The target is the CRISPR-associated endoribonuclease Cas2 from Aeropyrum. Its site is a stretch of helices and adjoining loops, where hydrophobic side chains lie among charges of both signs.

Target sequence: MALRVVVVYDISDDGVRLRVARTLESWGLYRIQRSAFVGRMQRARMRDLARLLEGMIDPGTDTVHIIPLPSHEWERTLVLGTPWGERRVASAALLQG

Starting antibody Fv: VH: QVQLQESGPGLVKPSETLSLTCTVSGGSMIGDRWSWVRQPPGKGLEWIGYIVVQGLTKYNPSLKSRLTISVDMSKSQFSLTLSSATAADTAVYYCAREKVRYGSSRIDYWGQGTLVTVSS VL: DIVMTQSPLSLPVTPGEPASISCRSSQSLLKKNGKTYLAWYLQKPGQSPQLLIYLASNRASGVPDRFSGSGSGTDFTLKISRVEAEDVGVYYCMQSAQTPYTFGQGTRLEIK

In silico complex, binder last:
């Protein structure tokens, strides 16, 4: 089943942090905050992403959360302030009623 | 059960580039660190560096200026080049897998090693 | 770089007797996640290194229970409860707490 997956991270090494962000982009996720990405993926792909990121990070200093959501719950996301990169998330547009 | 095999020339002339390839079989390369370690004859072990499939590398600073590690997933291979070889680079070169799972890190599978001699 | 210092460098042992090898690191190998990144390897004559112990005290798969690792922070010990002829070789400790990974000088275990 396809999920909406949110990835948030705290990574101490600048080079590793940059590589993680580029990896997430190459996997079709887009940035929603400085250290947060979201995108669609199958559960098997989510597990593959987790294995991939585990090799890149330092487990003694770094943390990554990979959060699966049903897409309908993601669509209910409330966004306050200005969205990252001046783009709106779909759920924020729906709340402007 | 991962298996690793080093290949490449056993003799390299001084000032030329030392090049080795490791072929990985029996498992996926995704998620682990693919490492090179060397051992000069009669001496101890020296870690060279690793690559993660996404291209992230970590190099021993003593070698970093001459060192490149790369990966080719389509061939299940990763490679080492060390430019400007000198006699000090004569060693048995091992490729190895570092398994990283649940905060654990260990180099658990090693190739047989290949001797590279740097000599005229 | 974290310097790893082994002692003794040469260890002659009578078969059936215990053996003990020390390893000291120049800084703590304990990381914030509570894990200690110290491993022990055996390199038998003419062979590649093989993993014995990881995370200071965990035996790798297939390693006999006569091998045990202990220690904390900066001081580590590998023990062999009863040395057998097949245990001959050079033992190395290695840290993977930070890059570059570093090895001890090696301890050559030999049968008297």
């Amino acid at each position: 089943m396809a999920l909406r997956v949110v990835v948030v991270y705290d990574i101490s090494d600048d080079g590793v942090r940059l590589r993680v962000a580029r990896t997430l982009e190459s996997w079709g996720l887009y940035r929603i905050q400085r250290s947060a990405f979201v995108g669609r993926m199958q559960r098997a792909r989510m597990r593959d992403l987790a294995r991939l990121l585990e090799g890149m990070i330092d487990p003694g200093t770094d943390t990554v959360h990979i959060i699966p959501l049903p897409s309908h719950e993601w669509e209910r996301t409330l966004v306050l302030g200005t969205p990252w990169g001046e783009r709106r998330v779909a759920s924020a547009a729906l709340l402007q009623g | 059960q991962v298996q690793l095999q080093e290949s490449g020339p056993g003799l390299v002339k001084p000032s030329e580039t030392l090049s080795l390839t490791c072929t990985v079989s029996g498992g996926s390369m995704i998620g682990d660190r693919w490492s090179w370690v060397r051992q000069p004859p009669g001496k101890g072990l020296e870690w060279i560096g690793y690559i993660v499939v996404q291209g992230l590398t970590k190099y021993n600073p003593s070698l970093k200026s001459r060192l490149t590690i790369s990966v080719d997933m389509s061939k299940s291979q990763f490679s080492l080049t060390l430019s400007s070889a000198t006699a000090a680079d004569t060693a048995v070169y091992y490729c190895a897998r570092e398994k990283v799972r649940y905060g654990s890190s260990r180099i658990d599978y090693w190739g047989q090693g290949t001797l590279v001699t740097v000599s005229s | 770089d974290i310097v790893m210092t082994q002692s003794p460098l040469s260890l002659p042992v009578t078969p059936g007797e215990p053996a003990s090898i020390s390893c000291r690191s120049s800084q703590s190998l304990l990381k914030k996640n509570g894990k200690t990144y110290l491993a022990w390897y055996l390199q038998k004559p003419g062979q590649s290194p093989q993993l014995l112990i990881y995370l200071a005290s965990n035996r790798a798969s297939g390693v006999p229970d006569r091998f045990s690792g202990s220690g904390s922070g900066t001081d580590f010990t590998l023990k062999i409860s009863r040395v057998e002829a097949e245990d001959v070789g050079v033992y190395y400790c290695m840290q993977s707490a930070q890059t570059p990974y570093t090895f001890g000088q090696g301890t050559r275990l030999e049968i008297k």

Nothing here was measured; structures and binding effects alike are computed predictions. Antibody residues carry HC for the heavy chain or LC for the light chain, while unprefixed residues belong to the target. Numbering runs sequentially along each chain. Each mutant is built on the running best, initially the starting design.

Would HC Val100→Lys be considered an affinity-maturing change? This CDR-H3 valine rests against Glu54.

Prediction: No, it erodes affinity, and the starting design stays. The mutant has no reliable modelled pose, so we cannot tell whether lysine reaches the glutamate. Perhaps a long, charged side chain fits poorly here.

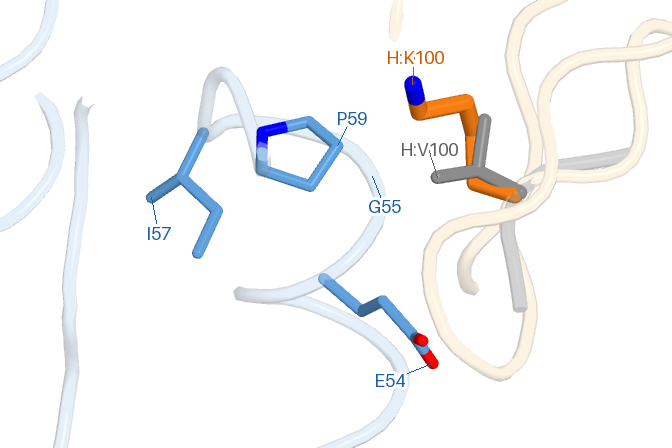
HC Val100→Lys near Glu54, Gly55 and Pro59, with the old side chain gray, the new one orange and target residues blue. Here and below, any dashes link polar atoms that lie close in one sampled model; the discussion ignores those that don't recur across predictions.

What's the binding outcome of HC Ile30→Pro/HC Val52→Phe? The CDR-H1 isoleucine contacts Leu52, and the CDR-H2 valine lies against Gly55.

Prediction: A large reduction, and both are dropped. No dependable structure emerges. Proline could distort its loop and phenylalanine could crowd the target's backbone, but their effects cannot be separated.

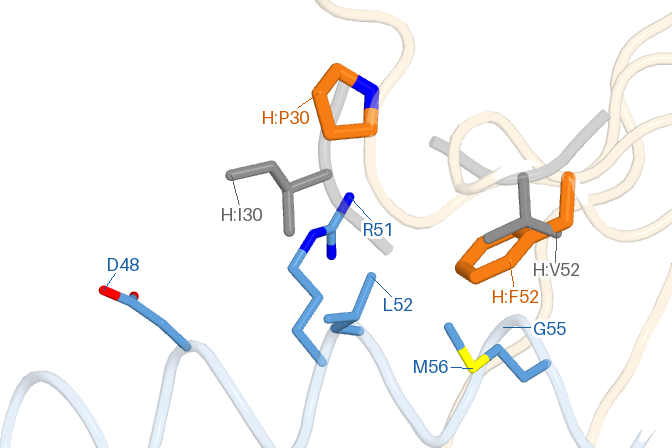
HC Ile30→Pro/HC Val52→Phe near Arg51, Leu52, Gly55 and Met56.

Is the HC Leu56→Ser/HC Arg101→Ala mutant predicted to bind more weakly than the running best, or more strongly? The CDR-H2 leucine covers Val16 and Met56; the CDR-H3 arginine leans on Arg51, positive against positive.

Prediction: Much more weakly, most likely, so neither is kept. The pose is uncertain, but losing hydrophobic cover may outweigh any relief from charge repulsion.

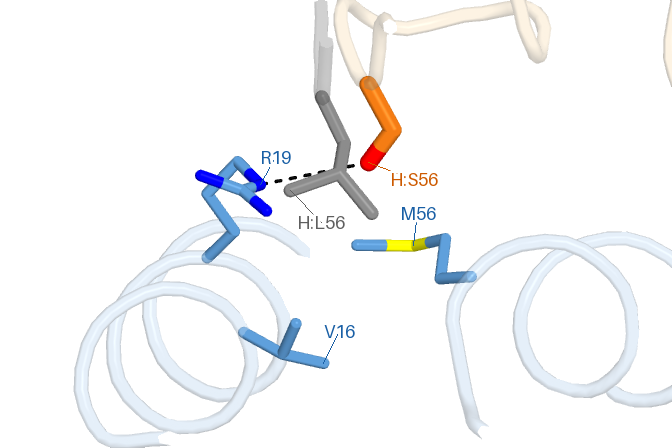
HC Leu56→Ser beside Val16, Arg19 and Met56.

Would HC Tyr102→Trp mature affinity? This CDR-H3 residue hydrogen-bonds to Glu54 through its own backbone.

Prediction: No, affinity stays about flat, and tyrosine remains. Tryptophan makes the same bond, which probably explains the indifference: a main-chain contact needs no particular ring.

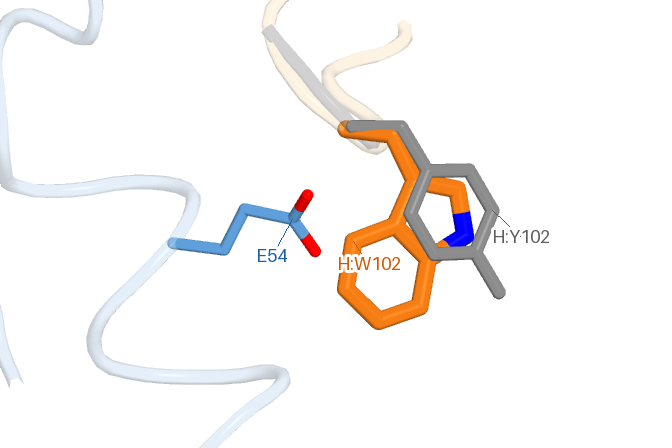
HC Tyr102→Trp beside Glu54.

What happens to binding with HC Gln54→Asp/LC Lys31→Arg? The CDR-H2 glutamine touches Thr23, Leu52 and Met56, and its backbone hydrogen-bonds to Arg19. The CDR-L1 lysine forms a salt bridge with Asp58 and touches Gly60.

Prediction: An improvement, and this becomes the running best. Aspartate keeps the backbone bond and the Leu52 and Met56 contacts, adding a salt bridge to Arg19 and a hydrogen bond to Thr23. HC Val52 also reaches Met56. Since LC Arg31 repeats lysine's contacts, the aspartate seems the likelier contributor, though it is not tested alone.

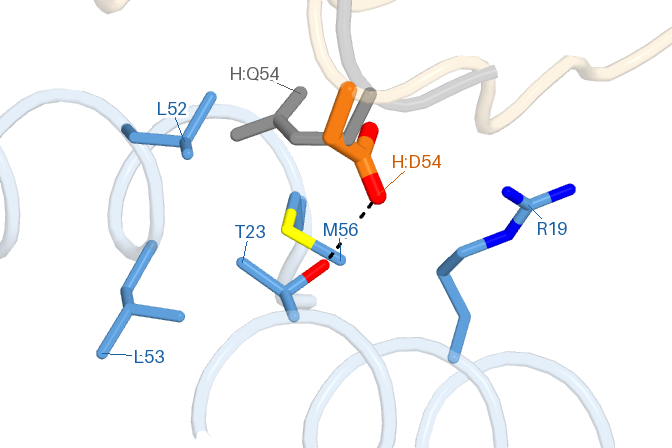
HC Gln54→Asp among Arg19, Thr23, Leu52 and Met56.

Would HC Gly31→Glu/HC Arg101→Glu make predicted binding weaker or stronger? The CDR-H1 glycine only grazes Arg51, Leu52 and Gly55, and the arginine still sits near the like-charged Arg51.

Prediction: Weaker, most likely, and the pair is discarded. HC Glu31 does form a salt bridge with Arg51, while HC Glu101 merely brushes Glu54. However, HC Ile30 shifts from Leu52 to Trp27, and LC Asn33 loses its hydrogen bond to the Pro59 backbone. The new charge pair may cost too much in surrounding fit.

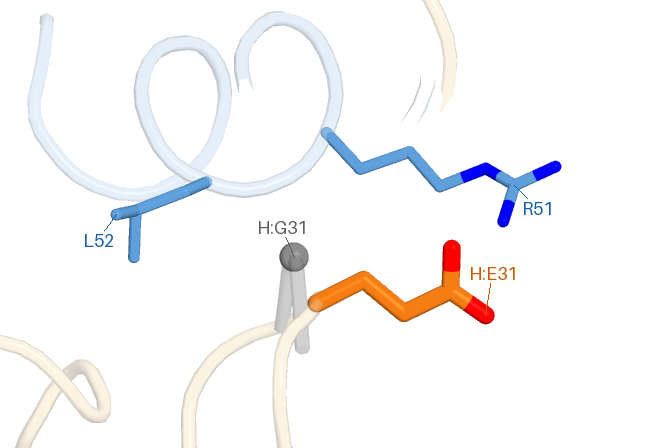
HC Gly31→Glu beside Arg51 and Leu52.

Would HC Val100→Thr count as affinity maturation? Recall that this valine lies against Glu54.

Prediction: Yes, it matures affinity, and it is carried forward. Threonine settles against Gly55, and HC Ile30 gains contact with Arg51. Unlike lysine, threonine adds polarity while keeping valine's compact, branched shape, which plausibly suits a spot close to the target's backbone.

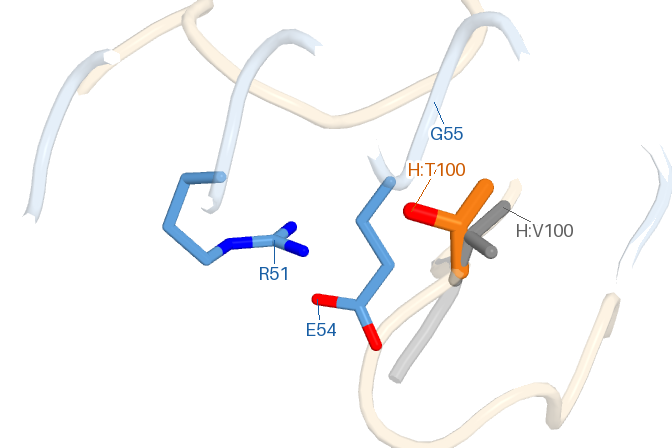
HC Val100→Thr near Arg51, Glu54 and Gly55.

What's the binding outcome of HC Gly31→Leu? The glycine skims Arg51, Leu52, Glu54 and Gly55.

Prediction: A large reduction, so glycine stays. The mutant cannot be placed reliably on the target. Together with the earlier glutamate mutant, this suggests that there is little room for a side chain, or that the loop needs glycine's flexibility.

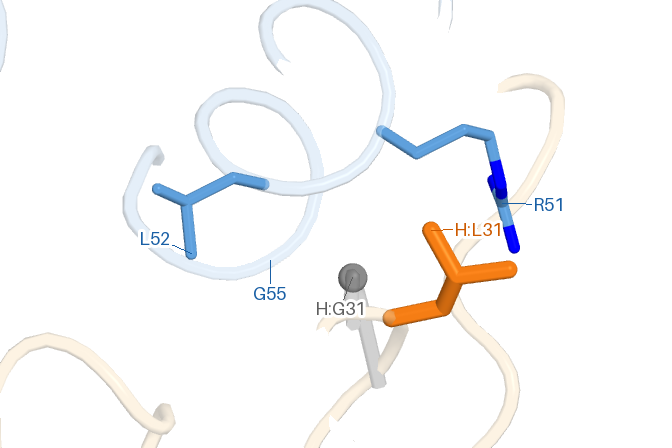
HC Gly31→Leu near Arg51, Leu52 and Gly55.

Would HC Asp32→Asn/HC Arg101→Leu be expected to weaken or strengthen binding? Both face Arg51, the CDR-H1 aspartate as a salt-bridge partner and the arginine as a like-charged neighbour.

Prediction: Weaken it, most likely, and the running best stands. HC Asn32 has only glancing contact with Arg51 and Gly55, as does HC Leu101 with Glu54. HC Ile30 trades Arg51 and Leu52 for Asp48, and the bridge from HC Lys58 to Asp13 disappears. The lost charge pairs probably outweigh the repulsion removed.

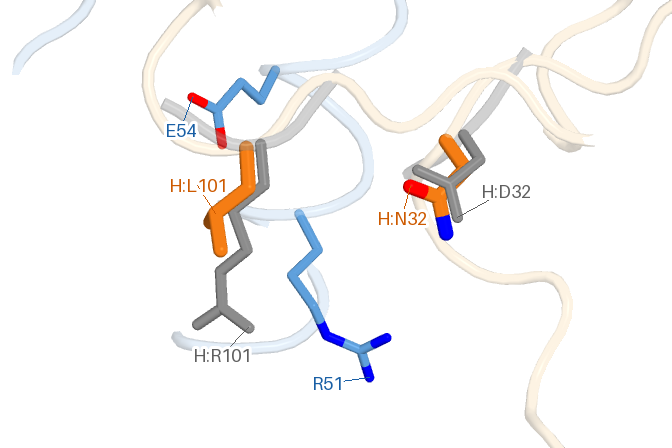
HC Asp32→Asn/HC Arg101→Leu near Arg51 and Glu54.

Would HC Val52→Asn/LC Tyr37→Phe be an affinity-maturing change? The valine sits on Gly55 and Met56, and the CDR-L1 tyrosine just reaches Pro59.

Prediction: No, it erodes affinity sharply, and neither is adopted. Asparagine hydrogen-bonds to the Gly55 backbone but leaves Met56, while phenylalanine meets Pro59 and Gly60. Despite some gains elsewhere, HC Arg33 loses its bond to Gly55, HC Asp32 its bridge to Arg51, and HC Asp54 its bond to Thr23. The amide may be competing with an existing polar network.

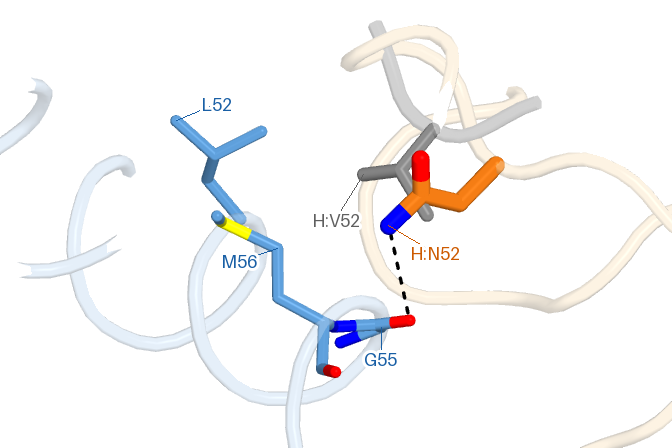
HC Val52→Asn beside Leu52, Gly55 and Met56.

How does binding respond to HC Gly103→Ala/LC Arg31→Tyr/LC Lys32→Phe/LC Asn33→Tyr? The CDR-H3 glycine grazes Glu54 and Pro59. In CDR-L1, the arginine pairs with Asp58 and touches Gly60, the lysine brushes Gly60, and the asparagine bonds to the Pro59 backbone.

Prediction: With a large reduction, and the set is dropped. There is no trustworthy pose to inspect, but bulky aromatics cannot replace the salt bridge and may suit this polar target loop poorly.

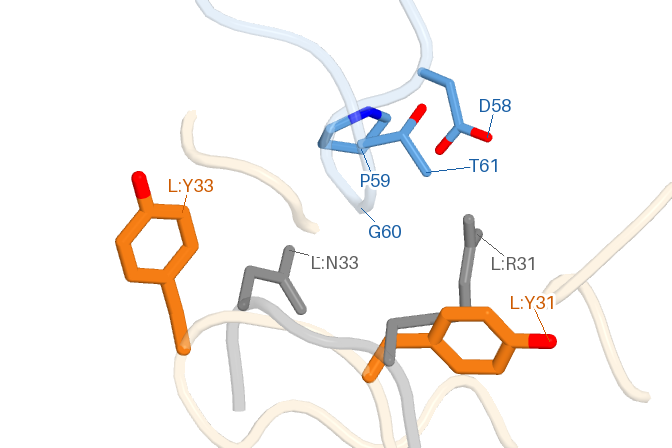
LC Arg31→Tyr/LC Asn33→Tyr laid onto the earlier design's pose, near Asp58, Pro59, Gly60 and Thr61.

Is HC Asp54→Glu/HC Tyr102→Phe expected to bind more weakly than the running best, or more strongly? The aspartate bonds to Arg19 and Thr23 and touches Leu52 and Met56; the tyrosine's backbone bonds to Glu54.

Prediction: Probably neither; they are roughly equal, and the running best is retained. Glutamate keeps the Arg19 salt bridge and Met56 contact but gives up aspartate's other interactions. Phenylalanine preserves the bond to Glu54. Negative charge facing Arg19 may matter more than exact geometry.

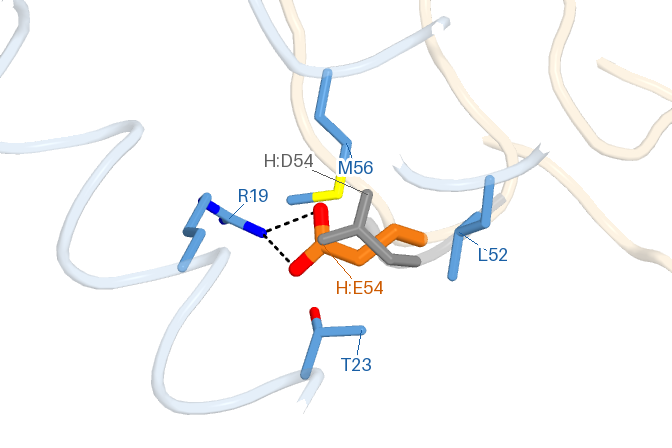
HC Asp54→Glu among Arg19, Thr23, Leu52 and Met56.

Would HC Val52→Leu/LC Tyr37→Phe mature affinity? Again, the valine contacts Gly55 and Met56, and the tyrosine skims Pro59.

Prediction: No, it erodes affinity severely, and both are set aside. Leucine keeps valine's partners and phenylalanine meets Pro59 and Gly60, but HC Asp54 loses Thr23 and Leu52, and HC Leu56 loses Val16. The longer side chain may push CDR-H2 out of position, although the light-chain mutation could share the blame.

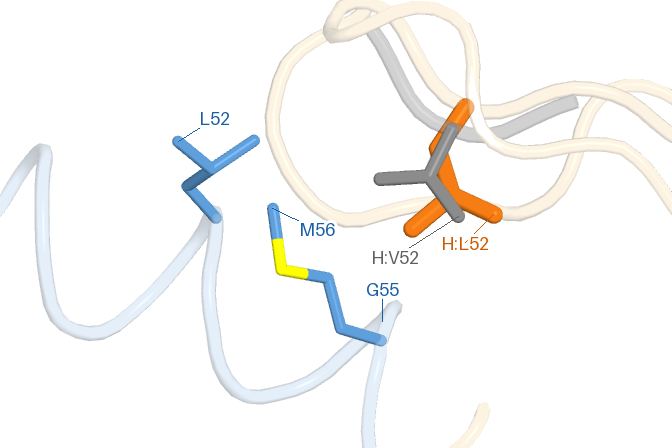
HC Val52→Leu beside Leu52, Gly55 and Met56.

What's the binding outcome of HC Gly31→Leu/HC Tyr102→Val/HC Gly103→Asn/LC Asn33→Leu? Both glycines lightly touch the region around Glu54. The tyrosine's backbone bonds to Glu54, and the asparagine bonds to the Pro59 backbone.

Prediction: A large reduction, and nothing is carried forward. No pose is clear enough to explain it. HC Gly31→Leu is already predicted to be very damaging alone, so we learn little about its companions.

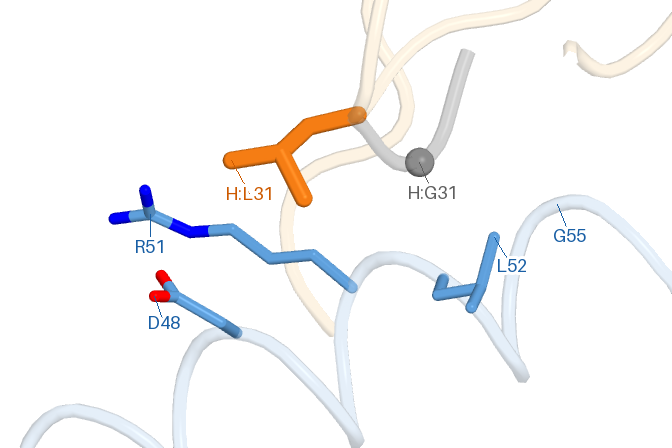
HC Gly31→Leu near Asp48, Arg51, Leu52 and Gly55.

Would HC Lys58→Val make computed binding weaker or stronger? This CDR-H2 lysine forms a salt bridge with Asp13.

Prediction: Weaker, most likely, so lysine stays. Valine finds no lasting partner, HC Leu56 slips off Val16, and HC Asp32 loses its bridge to Arg51. Lysine's reach and charge appear to anchor this edge of the interface.

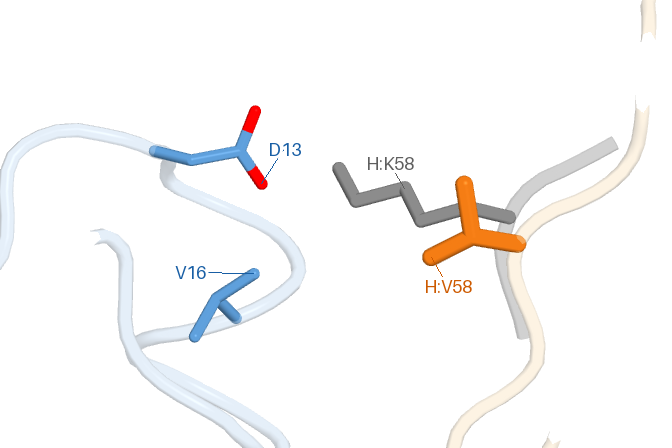
HC Lys58→Val near Asp13 and Val16.

Would LC Arg31→Gln/LC Tyr37→Phe be considered affinity-maturing? The arginine pairs with Asp58 and rests on Gly60, while the tyrosine hardly meets Pro59.

Prediction: No, it erodes affinity, and the running best holds. Glutamine keeps Gly60 but loses the salt bridge, and HC Asp32 loses its own bridge to Arg51. Phenylalanine's contacts with Pro59 and Gly60, and a new backbone bond from LC Lys32 to Gly60, apparently do not compensate.

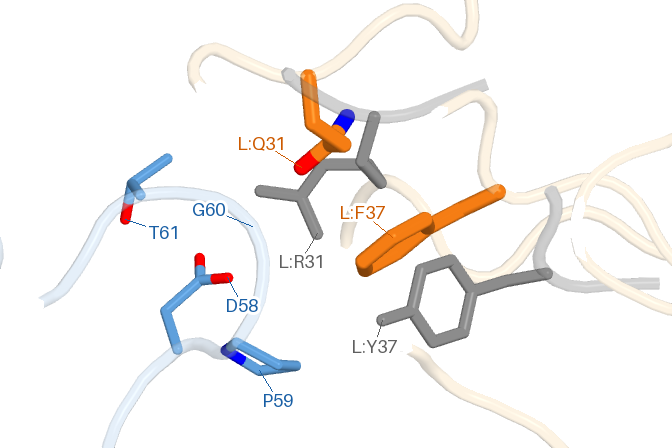
LC Arg31→Gln/LC Tyr37→Phe near Asp58, Pro59 and Gly60.

What happens to binding with HC Asp32→Gly/HC Leu56→Phe? The aspartate pairs with Arg51, and the leucine lies across Val16, Arg19 and Met56.

Prediction: A reduction, and neither is kept. Glycine only brushes Arg51. Phenylalanine holds Val16 and Met56 but leaves Arg19, which also loses its salt bridge with HC Asp54. Breaking the charge pairs to these target arginines is a plausible cause.

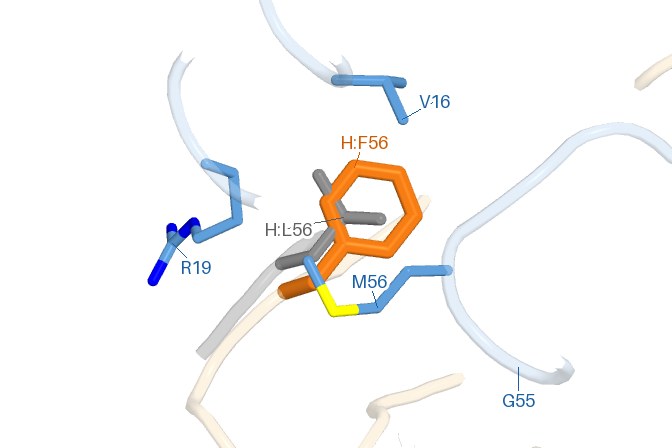
HC Leu56→Phe among Val16, Arg19 and Met56.

Is HC Ile30→Leu/HC Val53→Ile/LC Ser96→Thr/LC Ala97→Val predicted to bind more weakly than the running best, or more strongly? HC Ile30 contacts Arg51 and Leu52, HC Val53 in CDR-H2 grazes Leu52, and the CDR-L3 serine and alanine have no persistent target contact.

Prediction: More strongly, most likely, and it becomes the running best. HC Leu30 adds Asp48 to the earlier contacts, and HC Ile53 now sits against Leu52. LC Thr96 remains unengaged and LC Val97 just brushes Asp58. Fuller packing around Leu52 is the likeliest reason, though no mutation is isolated.

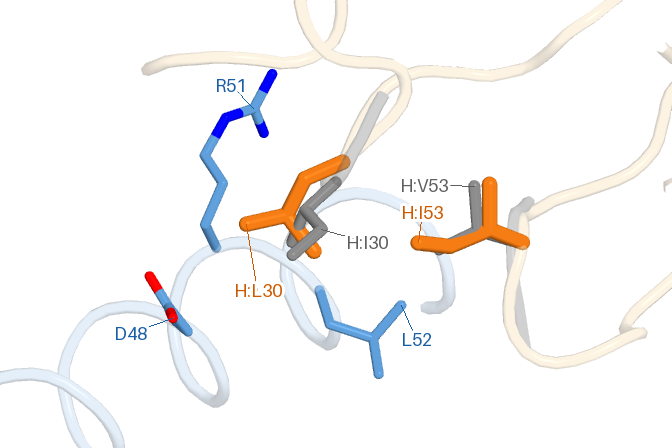
HC Ile30→Leu/HC Val53→Ile beside Asp48, Arg51 and Leu52.

That mutant is the best overall, predicted to bind far better than the start, with moderate confidence in its modelled interface. It carries HC Ile30→Leu/HC Val53→Ile/HC Gln54→Asp/HC Val100→Thr/LC Lys31→Arg/LC Ser96→Thr/LC Ala97→Val.

Final sequence: VH: QVQLQESGPGLVKPSETLSLTCTVSGGSMLGDRWSWVRQPPGKGLEWIGYIVIDGLTKYNPSLKSRLTISVDMSKSQFSLTLSSATAADTAVYYCAREKTRYGSSRIDYWGQGTLVTVSS VL: DIVMTQSPLSLPVTPGEPASISCRSSQSLLRKNGKTYLAWYLQKPGQSPQLLIYLASNRASGVPDRFSGSGSGTDFTLKISRVEAEDVGVYYCMQTVQTPYTFGQGTRLEIK

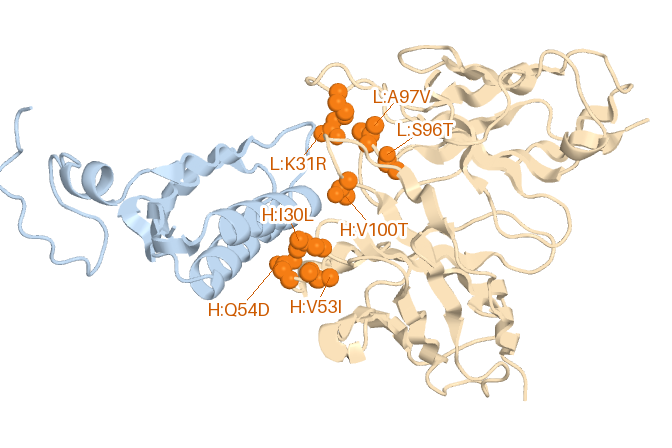
The final complex, with the target pale blue, the antibody pale orange and side chains that differ from the start as orange spheres.

So what does this target want from a binder? The predictions favor closely fitted aliphatic side chains over its hydrophobic patch: HC Leu30 and HC Ile53 on Leu52, HC Val52 on Gly55 and Met56, and HC Leu56 on Val16 and Met56. Around them they favor complementary charges, with an acid at HC 54 for Arg19, HC Asp32 for Arg51, HC Lys58 for Asp13, and a positive side chain at LC 31 for Asp58. HC Arg33 hydrogen-bonds to the backbone of Gly55 and Ile57, and LC Asn33 to that of Pro59.

Where the chains approach closely, the predictions favor small residues: glycine at HC 31, and threonine at HC 100, which hydrogen-bonds to Arg51 in the final model. HC 102 contacts the target through its backbone and tolerates the aromatic swaps tried.

The predictions argue against bulk at HC 31, lysine at HC 100 and giving up salt bridges. Mutants with a larger or polar residue at HC 52, with LC Tyr37→Phe, or with HC Arg101 replaced also fare worse, though those mutations never come alone. Above all, the predictions favor additions that preserve the existing network, since a new contact can be worth less than those it displaces.